Nanobody mutations at a surface of Paenibacillus thioredoxin

A helix-borne lysine, met by a pair of binder glutamates, is the most distinctive residue of this site on thioredoxin from Paenibacillus. The binder is a nanobody (VHH). All structures and binding outcomes described here come from computational prediction, and none has been measured.

Target sequence: MAIQHATDSTFQGLLQIEGVAVVNFWAAWCGPCKMFAPVLEEFEREANDSIRVIKVNVDENPITSDKFQIMSIPTTIIFKDGKLIYKEPGILPKSVLAQLTASEWNGKWWVSL

Starting nanobody: EVQLVESGGGLVQPGGSLRLSCTTSTSLFGFSENGWYRQAPGKQRELVASISRGGSTTYADSMKGRFTISRDNARNTVFLEMNNLTTEDTAVYYCNAETLNPSGEYELYWGQGTQVTVSS

Modelled complex:
Amino acid sequence: MAIQHATDSTFQGLLQIEGVAVVNFWAAWCGPCKMFAPVLEEFEREANDSIRVIKVNVDENPITSDKFQIMSIPTTIIFKDGKLIYKEPGILPKSVLAQLTASEWNGKWWVSL
Amino acid sequence: EVQLVESGGGLVQPGGSLRLSCTTSTSLFGFSENGWYRQAPGKQRELVASISRGGSTTYADSMKGRFTISRDNARNTVFLEMNNLTTEDTAVYYCNAETLNPSGEYELYWGQGTQVTVSS
């Protein structure tokens, strides 16, 4: 399962999964994004088939970036079955990514609290 | 529970036309955006056309002038009119609906899809 690079035309289709979509908003000029990239790659290598990792370049995909009001990068948005359940700017440790997705992976995730 | 049902797919010859319908179980005013997507064998699901709550439309570049998205708010139905079809338009066509509120809450709903096959 490779990291998917979304475009404005493919993004919504990539959210069509049974499971969790982890979306990273980034740009080539973003230093912290470069520091986050290897963390995200390692997370994806360890992820099961119910987790999809998606990257959105904000310079190339303004429609998607504007839709979710991306004000700083990197930003992580997590969707379960098409529903946004997490949105925060900044770098996340791999252990936090695993924690945020483990409930959905185990089928115990609470989306509407 | 939001439900979307597509209809109007089928077999058509090259150069032909089809009109797809997507009927929603709730008012179209409840959605921030409605769209039509397609997925051909071995390809990703991608945008064909979308229409916002305010009526603004967006079309994928490859659909230029051949496809028209429209809606009937009274019947909770979104349409895709497809003209001058080619075999490259063969795909399952899906409608979707999005809710995105000012607080940032987002949900995306999909229909089951309707097959469009363009073949001589």

Numbering is sequential along each chain and follows no antibody scheme. The lysine is target K67, and its starting partners are binder E33 in the CDR1 loop and E98 in CDR3. Farther along CDR3, Y106 and L108 make backbone hydrogen bonds with target L84 and G82, while the nanobody framework meets target Q4, S9, Q12, G13 and Q16. Each variant is compared with its parent, the best design so far, and all mutations are in the binder.

1. Binder L100 in CDR3 rests against target K67. What does L to M at position 100 do? Result: The variant ranks about level with the parent, which is retained. M100 lies against target F68 instead of K67, so one nonpolar contact may simply replace another.

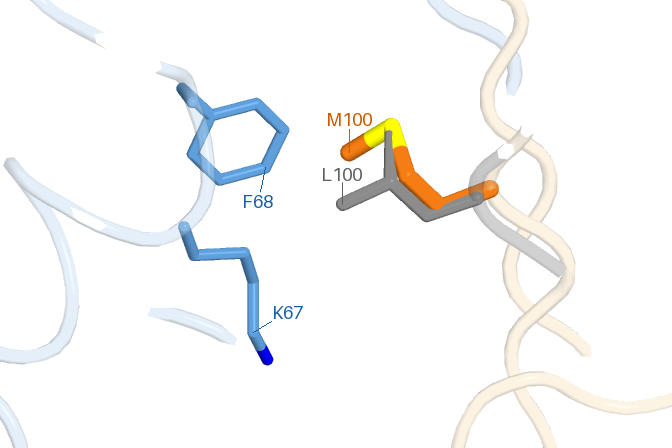
L to M at position 100, with the old side chain in gray, the new one in orange and target K67 and F68 in blue. These views use one predicted model apiece and draw its polar contacts as dashes; the text counts only contacts that most of the models share.

2. The ring of binder Y106 sits against target F68, F79 and L84. How does Y to Q at position 106 fare? Result: Computed binding drops sharply, and the variant cannot be placed reliably on the target. A smaller, polar glutamine probably cannot cover this hydrophobic patch as an aromatic ring does.

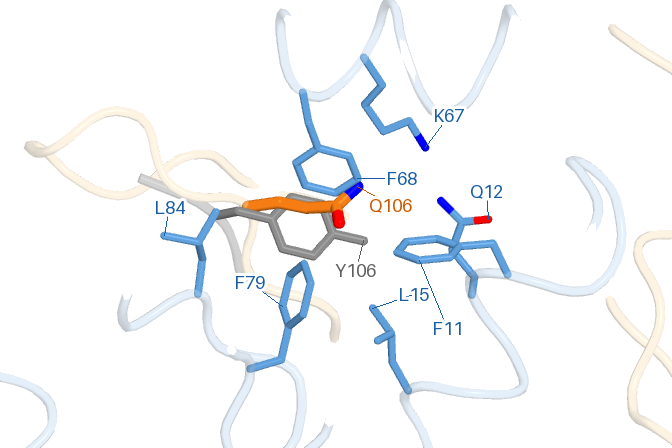
Y to Q at position 106, overlaid on the parent's pose, near target F68, F79 and L84.

3. Binder F29 in CDR1 has no consistent contact with the target. What follows from F to S at position 29? Result: The modelled interaction gets stronger, and this variant becomes the parent. S29 makes no lasting contact either. Elsewhere, binder Y106 gains a hydrogen bond to target Q12, and binder E107 loses its salt bridge to target K83. These shifts do not clearly explain the gain.

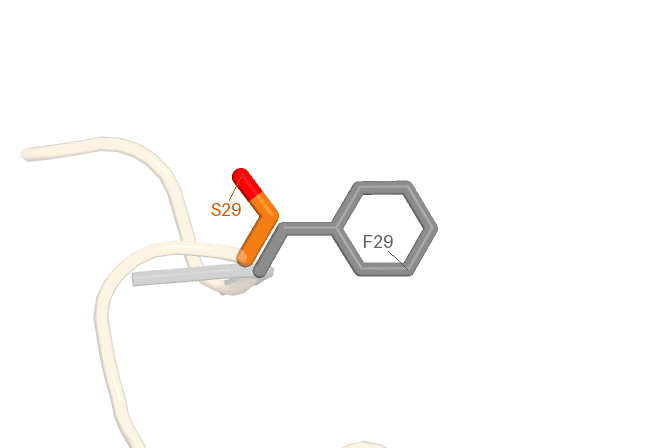
F to S at position 29, with no target residue near enough to show.

4. Binder E33 pairs with target K67, while the side chain of binder L108 lies on target Q12 and L15. What happens with E to D at position 33 plus L to N at position 108? Result: The variant ranks far worse and has no dependable binding geometry. The shorter acid may fall short of the lysine, and asparagine may suit L15 poorly, but the effects cannot be separated here.

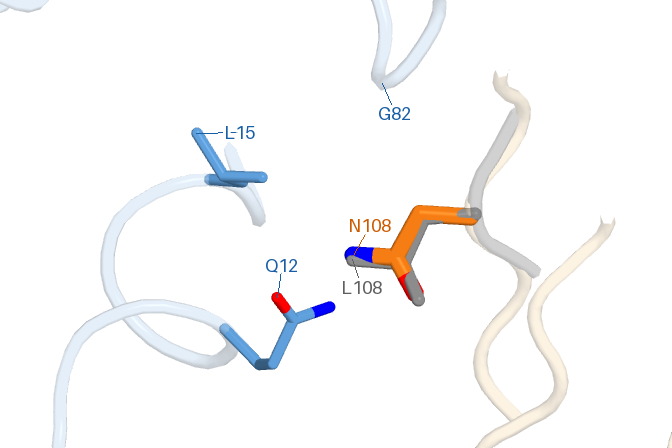
L to N at position 108, beside target Q12, L15 and G82.

5. With S29 in the parent, binder L100 still touches target K67. How does L to M at position 100 do in this setting? Result: Predicted binding is essentially unchanged, and the parent keeps leucine. M100 reaches both target K67 and F68, while binder Y37 loses a hydrogen bond to target Q12. The gain and loss may offset each other.

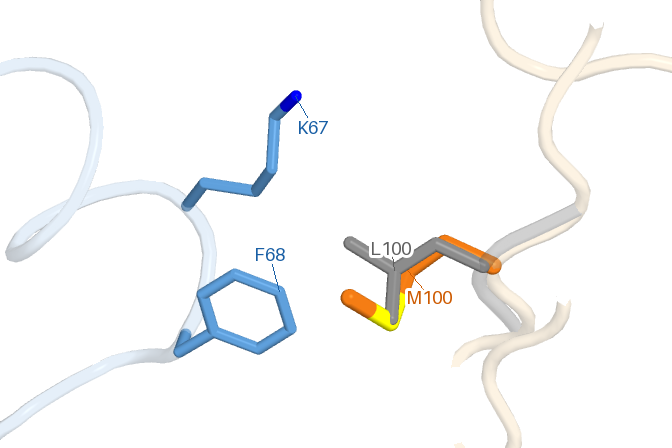
L to M at position 100, beside target K67 and F68.

6. Binder N96 in CDR3 only grazes target Q12. Binder Y106 hydrogen-bonds to that glutamine and covers target F68, F79 and L84. What comes of N to Y at position 96 with Y to L at position 106? Result: The pair is predicted to weaken binding greatly, leaving the complex uncertain. Added bulk at 96 could crowd the interface, or leucine, though hydrophobic, could be too small to replace the ring at 106.

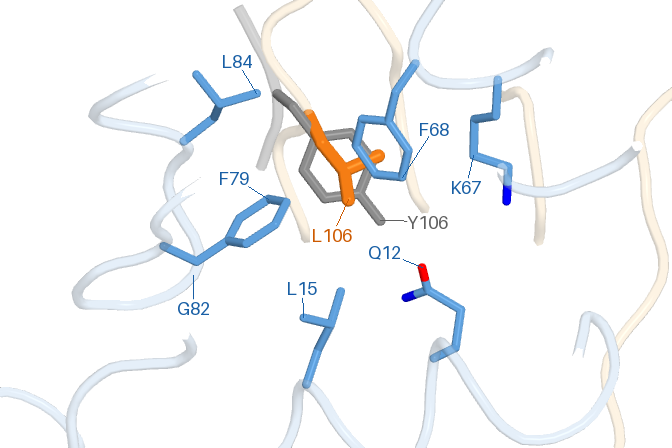
Y to L at position 106, with target residues including Q12, F68, F79 and L84.

7. Binder L100 leans on target K67. What is the effect of L to Y at position 100? Result: The variant is inferior by the score. Y100 keeps the contact with K67 and adds a hydrogen bond to its backbone. A rigid ring may fit here less comfortably than an aliphatic chain, despite the extra bond.

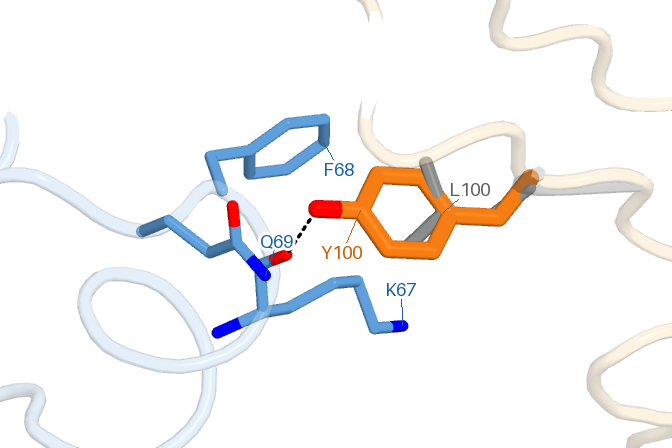
L to Y at position 100, near target K67, F68 and Q69.

8. Binder E107 in CDR3 lies along target K83. How does E to Y at position 107 compare? Result: Computed binding goes down. Y107 still touches K83, but the hydrogen bond from binder Y106 to target Q12 disappears. The bulky ring perhaps disturbs this stretch of the loop, where both neighbours bond to the target's backbone.

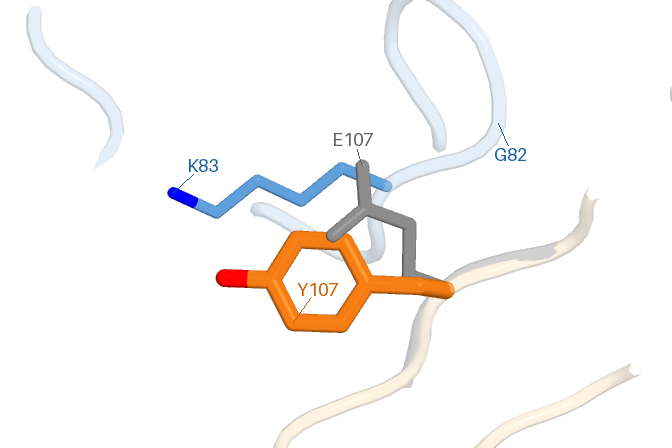
E to Y at position 107, beside target G82 and K83.

9. Binder G104 in CDR3 makes only glancing contact with target L84. What does G to L at position 104 bring? Result: The modelled interaction gets weaker. L104 reaches target Q69 and K87, while binder Y106 loses its hydrogen bond to target Q12. Glycine allows backbone shapes that other residues resist, which may matter more than the added contacts.

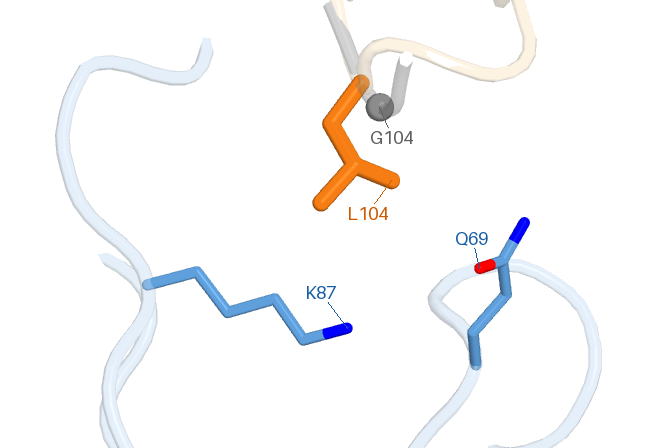
G to L at position 104, near target Q69 and K87.

10. Binder S103 in CDR3 has no regular partner on the target. How does S to R at position 103 turn out? Result: It ranks better and is carried forward. R103 also lacks a persistent contact, so the contacts leave the gain unexplained. The hydrogen bond between binder Y106 and target Q12 is lost here too, suggesting that it is dispensable.

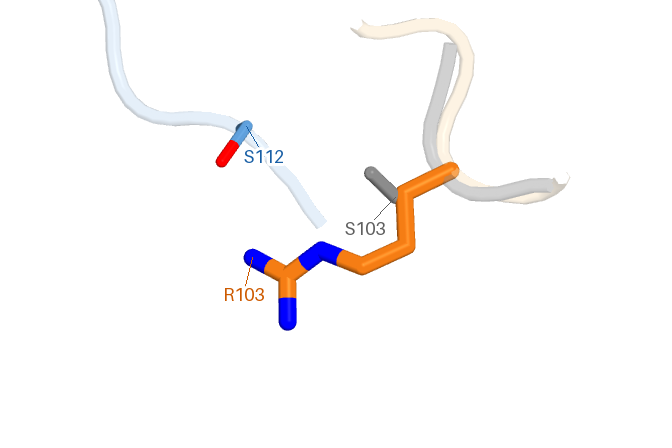
S to R at position 103, with target S112.

11. Binder L108 nestles against target Q12 and L15, and its backbone bonds to target G82. What happens with L to S at position 108? Result: Computed binding falls steeply. S108 keeps the backbone bond but gives up the contacts with Q12 and L15. Binder E33 also loses its salt bridge to target K67, although binder Y106 regains its bond to Q12. Leucine's nonpolar bulk seems to supply something the backbone bond alone cannot.

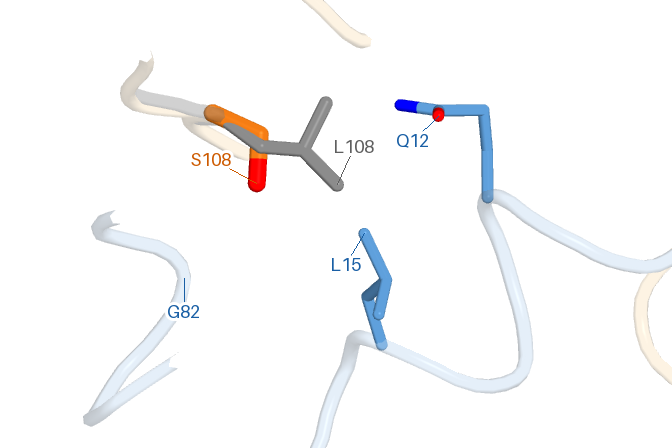
L to S at position 108, beside target Q12, L15 and G82.

12. Binder L100 contacts target K67, and its neighbour N101 has no stable target contact. What do L to M at position 100 and N to T at position 101 do together? Result: The variant is superior by the score, and both mutations enter the parent. M100 spans target K67 and F68, while T101 finds no lasting partner. Methionine alone is neutral in earlier parents and threonine is untested alone, so neither can take sole credit.

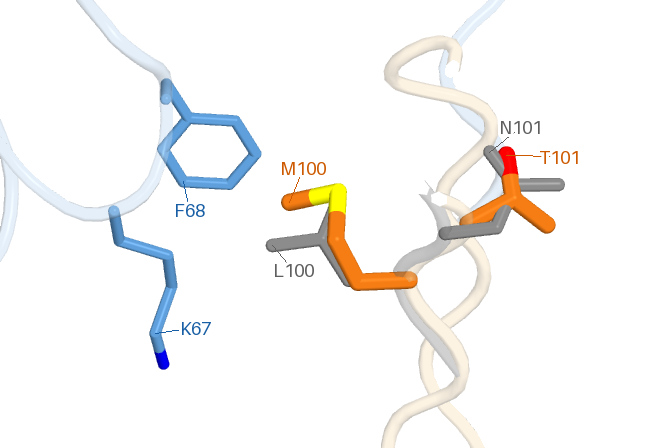
L to M at position 100 and N to T at position 101, with target K67 and F68.

13. Binder E107 still rests on target K83. Where does E to S at position 107 rank? Result: It comes out about even, and the parent keeps glutamate. S107 merely brushes target G82 and K83. Neither the charge nor the side-chain contact appears essential, which fits bulk being the trouble with tyrosine here.

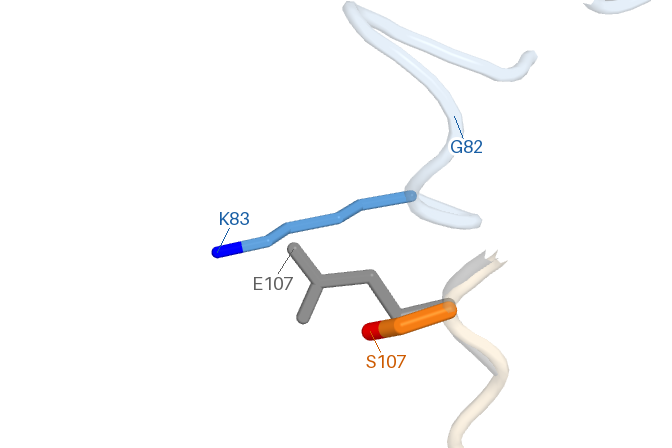
E to S at position 107, beside target G82 and K83.

14. Binder E98 forms a salt bridge with target K67. What is the effect of E to Q at position 98? Result: The modelled interaction becomes much weaker, with no trustworthy arrangement of the two proteins. Glutamine has nearly the same shape as glutamate but no charge, so the lost attraction to the lysine is the likely cause.

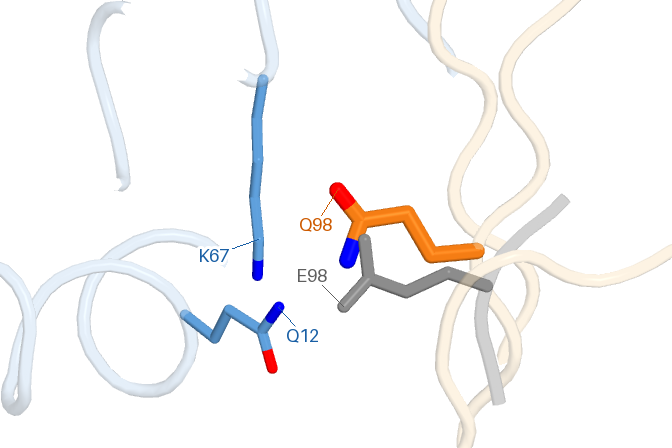
E to Q at position 98, near target Q12 and K67.

15. Binder G104 just skims target L84. How does G to A at position 104 fare? Result: The variant ranks worse. A104 has only faint contact with target L84 and K87, and binder Q44 loses contact with target T10. Since both alanine and leucine are unfavourable, the loop may depend on glycine's backbone freedom.

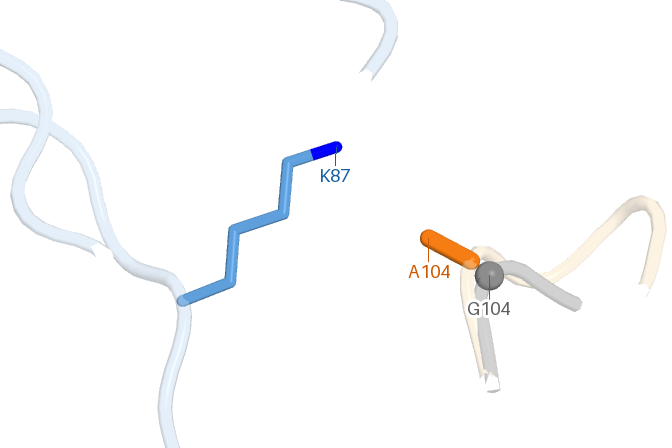
G to A at position 104, near target K87.

16. The charge of binder E98 is paired with target K67. What follows from E to Y at position 98? Result: The mutation is predicted to weaken binding by a wide margin. Y98 lies against K67 without a salt bridge, binder M100 loses contact with that lysine, and binder Q44 leaves target T10. Touching the lysine apparently cannot replace pairing with its charge.

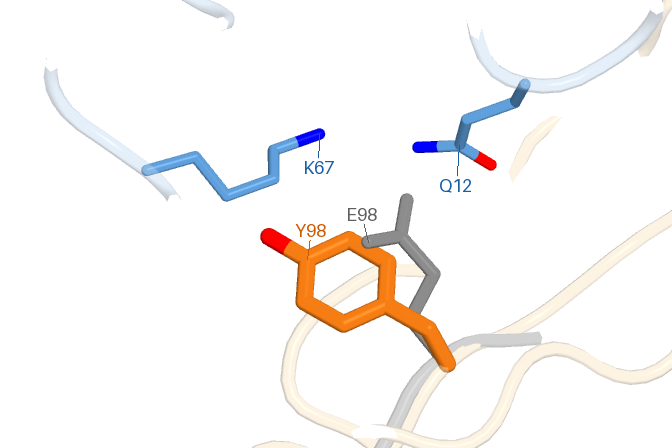
E to Y at position 98, near target Q12 and K67.

17. Binder E98 bridges to target K67, and binder L108 meets target Q12, L15 and G82. What comes of E to D at position 98 with L to K at position 108? Result: The variant is far inferior by the score, and its placement is uncertain. Aspartate keeps the charge with less reach, while lysine brings a charge toward nonpolar L15. Either or both could be responsible.

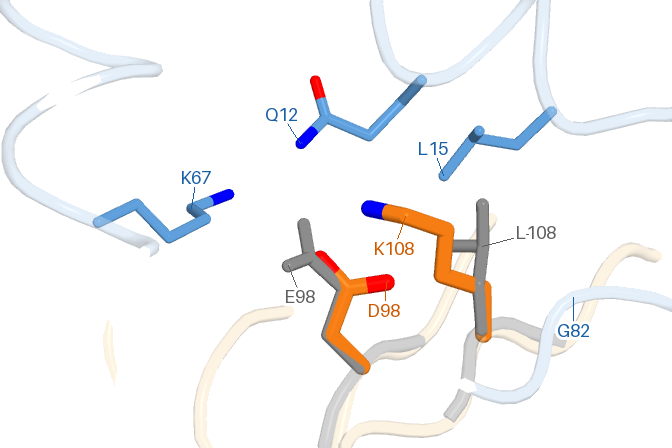
E to D at position 98 and L to K at position 108, overlaid on the parent's pose, with target Q12, L15, K67 and G82.

18. Binder N96 and G104 lightly touch target Q12 and L84, respectively. What happens with N to R at position 96 and G to R at position 104? Result: Computed binding goes far down, and no reliable complex emerges. Losing glycine may hurt again, and arginine at 96 could crowd Q12 or repel target K67, but their separate shares are unknown.

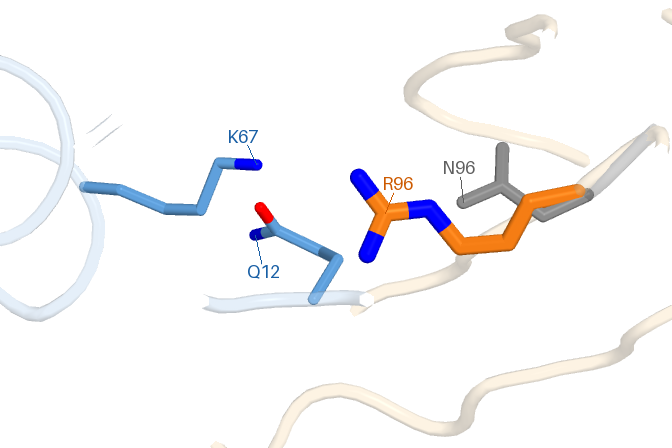
N to R at position 96, overlaid on the parent's pose, near target Q12 and K67.

19. Binder M100 lies across target K67 and F68. How does M to E at position 100 compare? Result: It ranks far worse. E100 hardly reaches K67 and loses F68, although binder E98 gains a hydrogen bond to target Q12. This position probably faces the lysine's hydrocarbon stem and the phenylalanine ring, a poor setting for another acid.

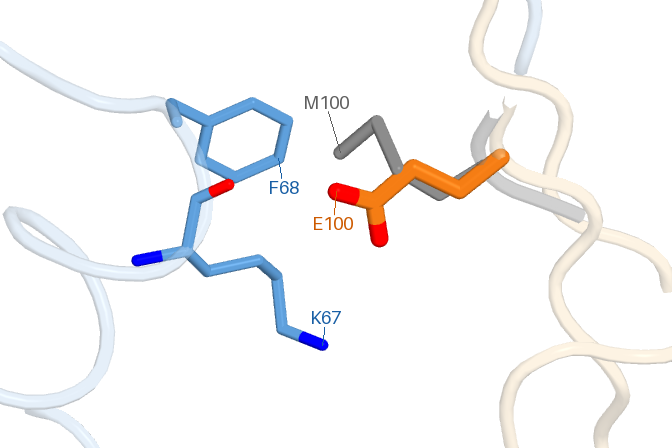
M to E at position 100, beside target K67 and F68.

The best design overall is variant 12, which ranks far better than the start and has a confidently predicted interface. It carries F to S at position 29, L to M at position 100, N to T at position 101 and S to R at position 103.

Final nanobody: EVQLVESGGGLVQPGGSLRLSCTTSTSLSGFSENGWYRQAPGKQRELVASISRGGSTTYADSMKGRFTISRDNARNTVFLEMNNLTTEDTAVYYCNAETMTPRGEYELYWGQGTQVTVSS

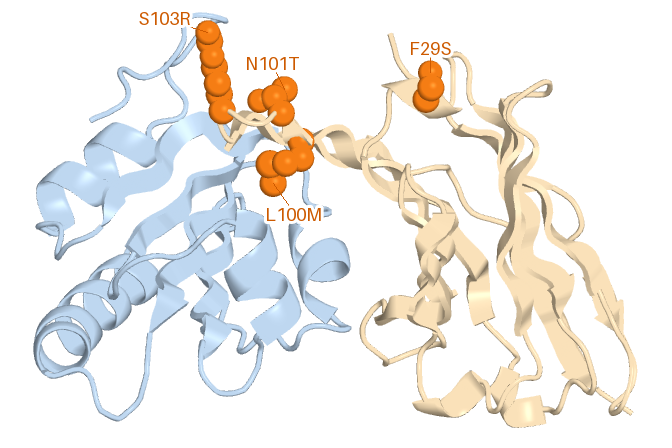
The final complex, with the target in pale blue, the binder in pale orange and side chains that differ from the start as orange spheres.

The predictions favor a binder that pairs with the charge of target K67 and covers the nonpolar surface nearby. That means glutamate at binder position 98, tyrosine at 106 over target F68, F79 and L84, and leucine at 108 against target Q12 and L15, with the latter two also bonding to the target's backbone. Binder E33 shares the lysine, though it is never mutated alone. Framework residues Y37, Q44, R45, L47 and W110 complete the interface and remain untested.

Around this core, the predictions favor methionine or leucine at 100 and glycine at 104, and they accept glutamate or serine at 107. Serine at 29 and arginine at 103 help for reasons the contacts do not reveal, while threonine at 101 is supported only alongside M100. Changes to avoid are removing the charge at 98, putting polar residues such as glutamine at 106 or serine at 108, adding an acid at 100, placing tyrosine at 100 or 107, and giving 104 a side chain. Large residues at 96 are also suspect, although that evidence comes only from paired mutations.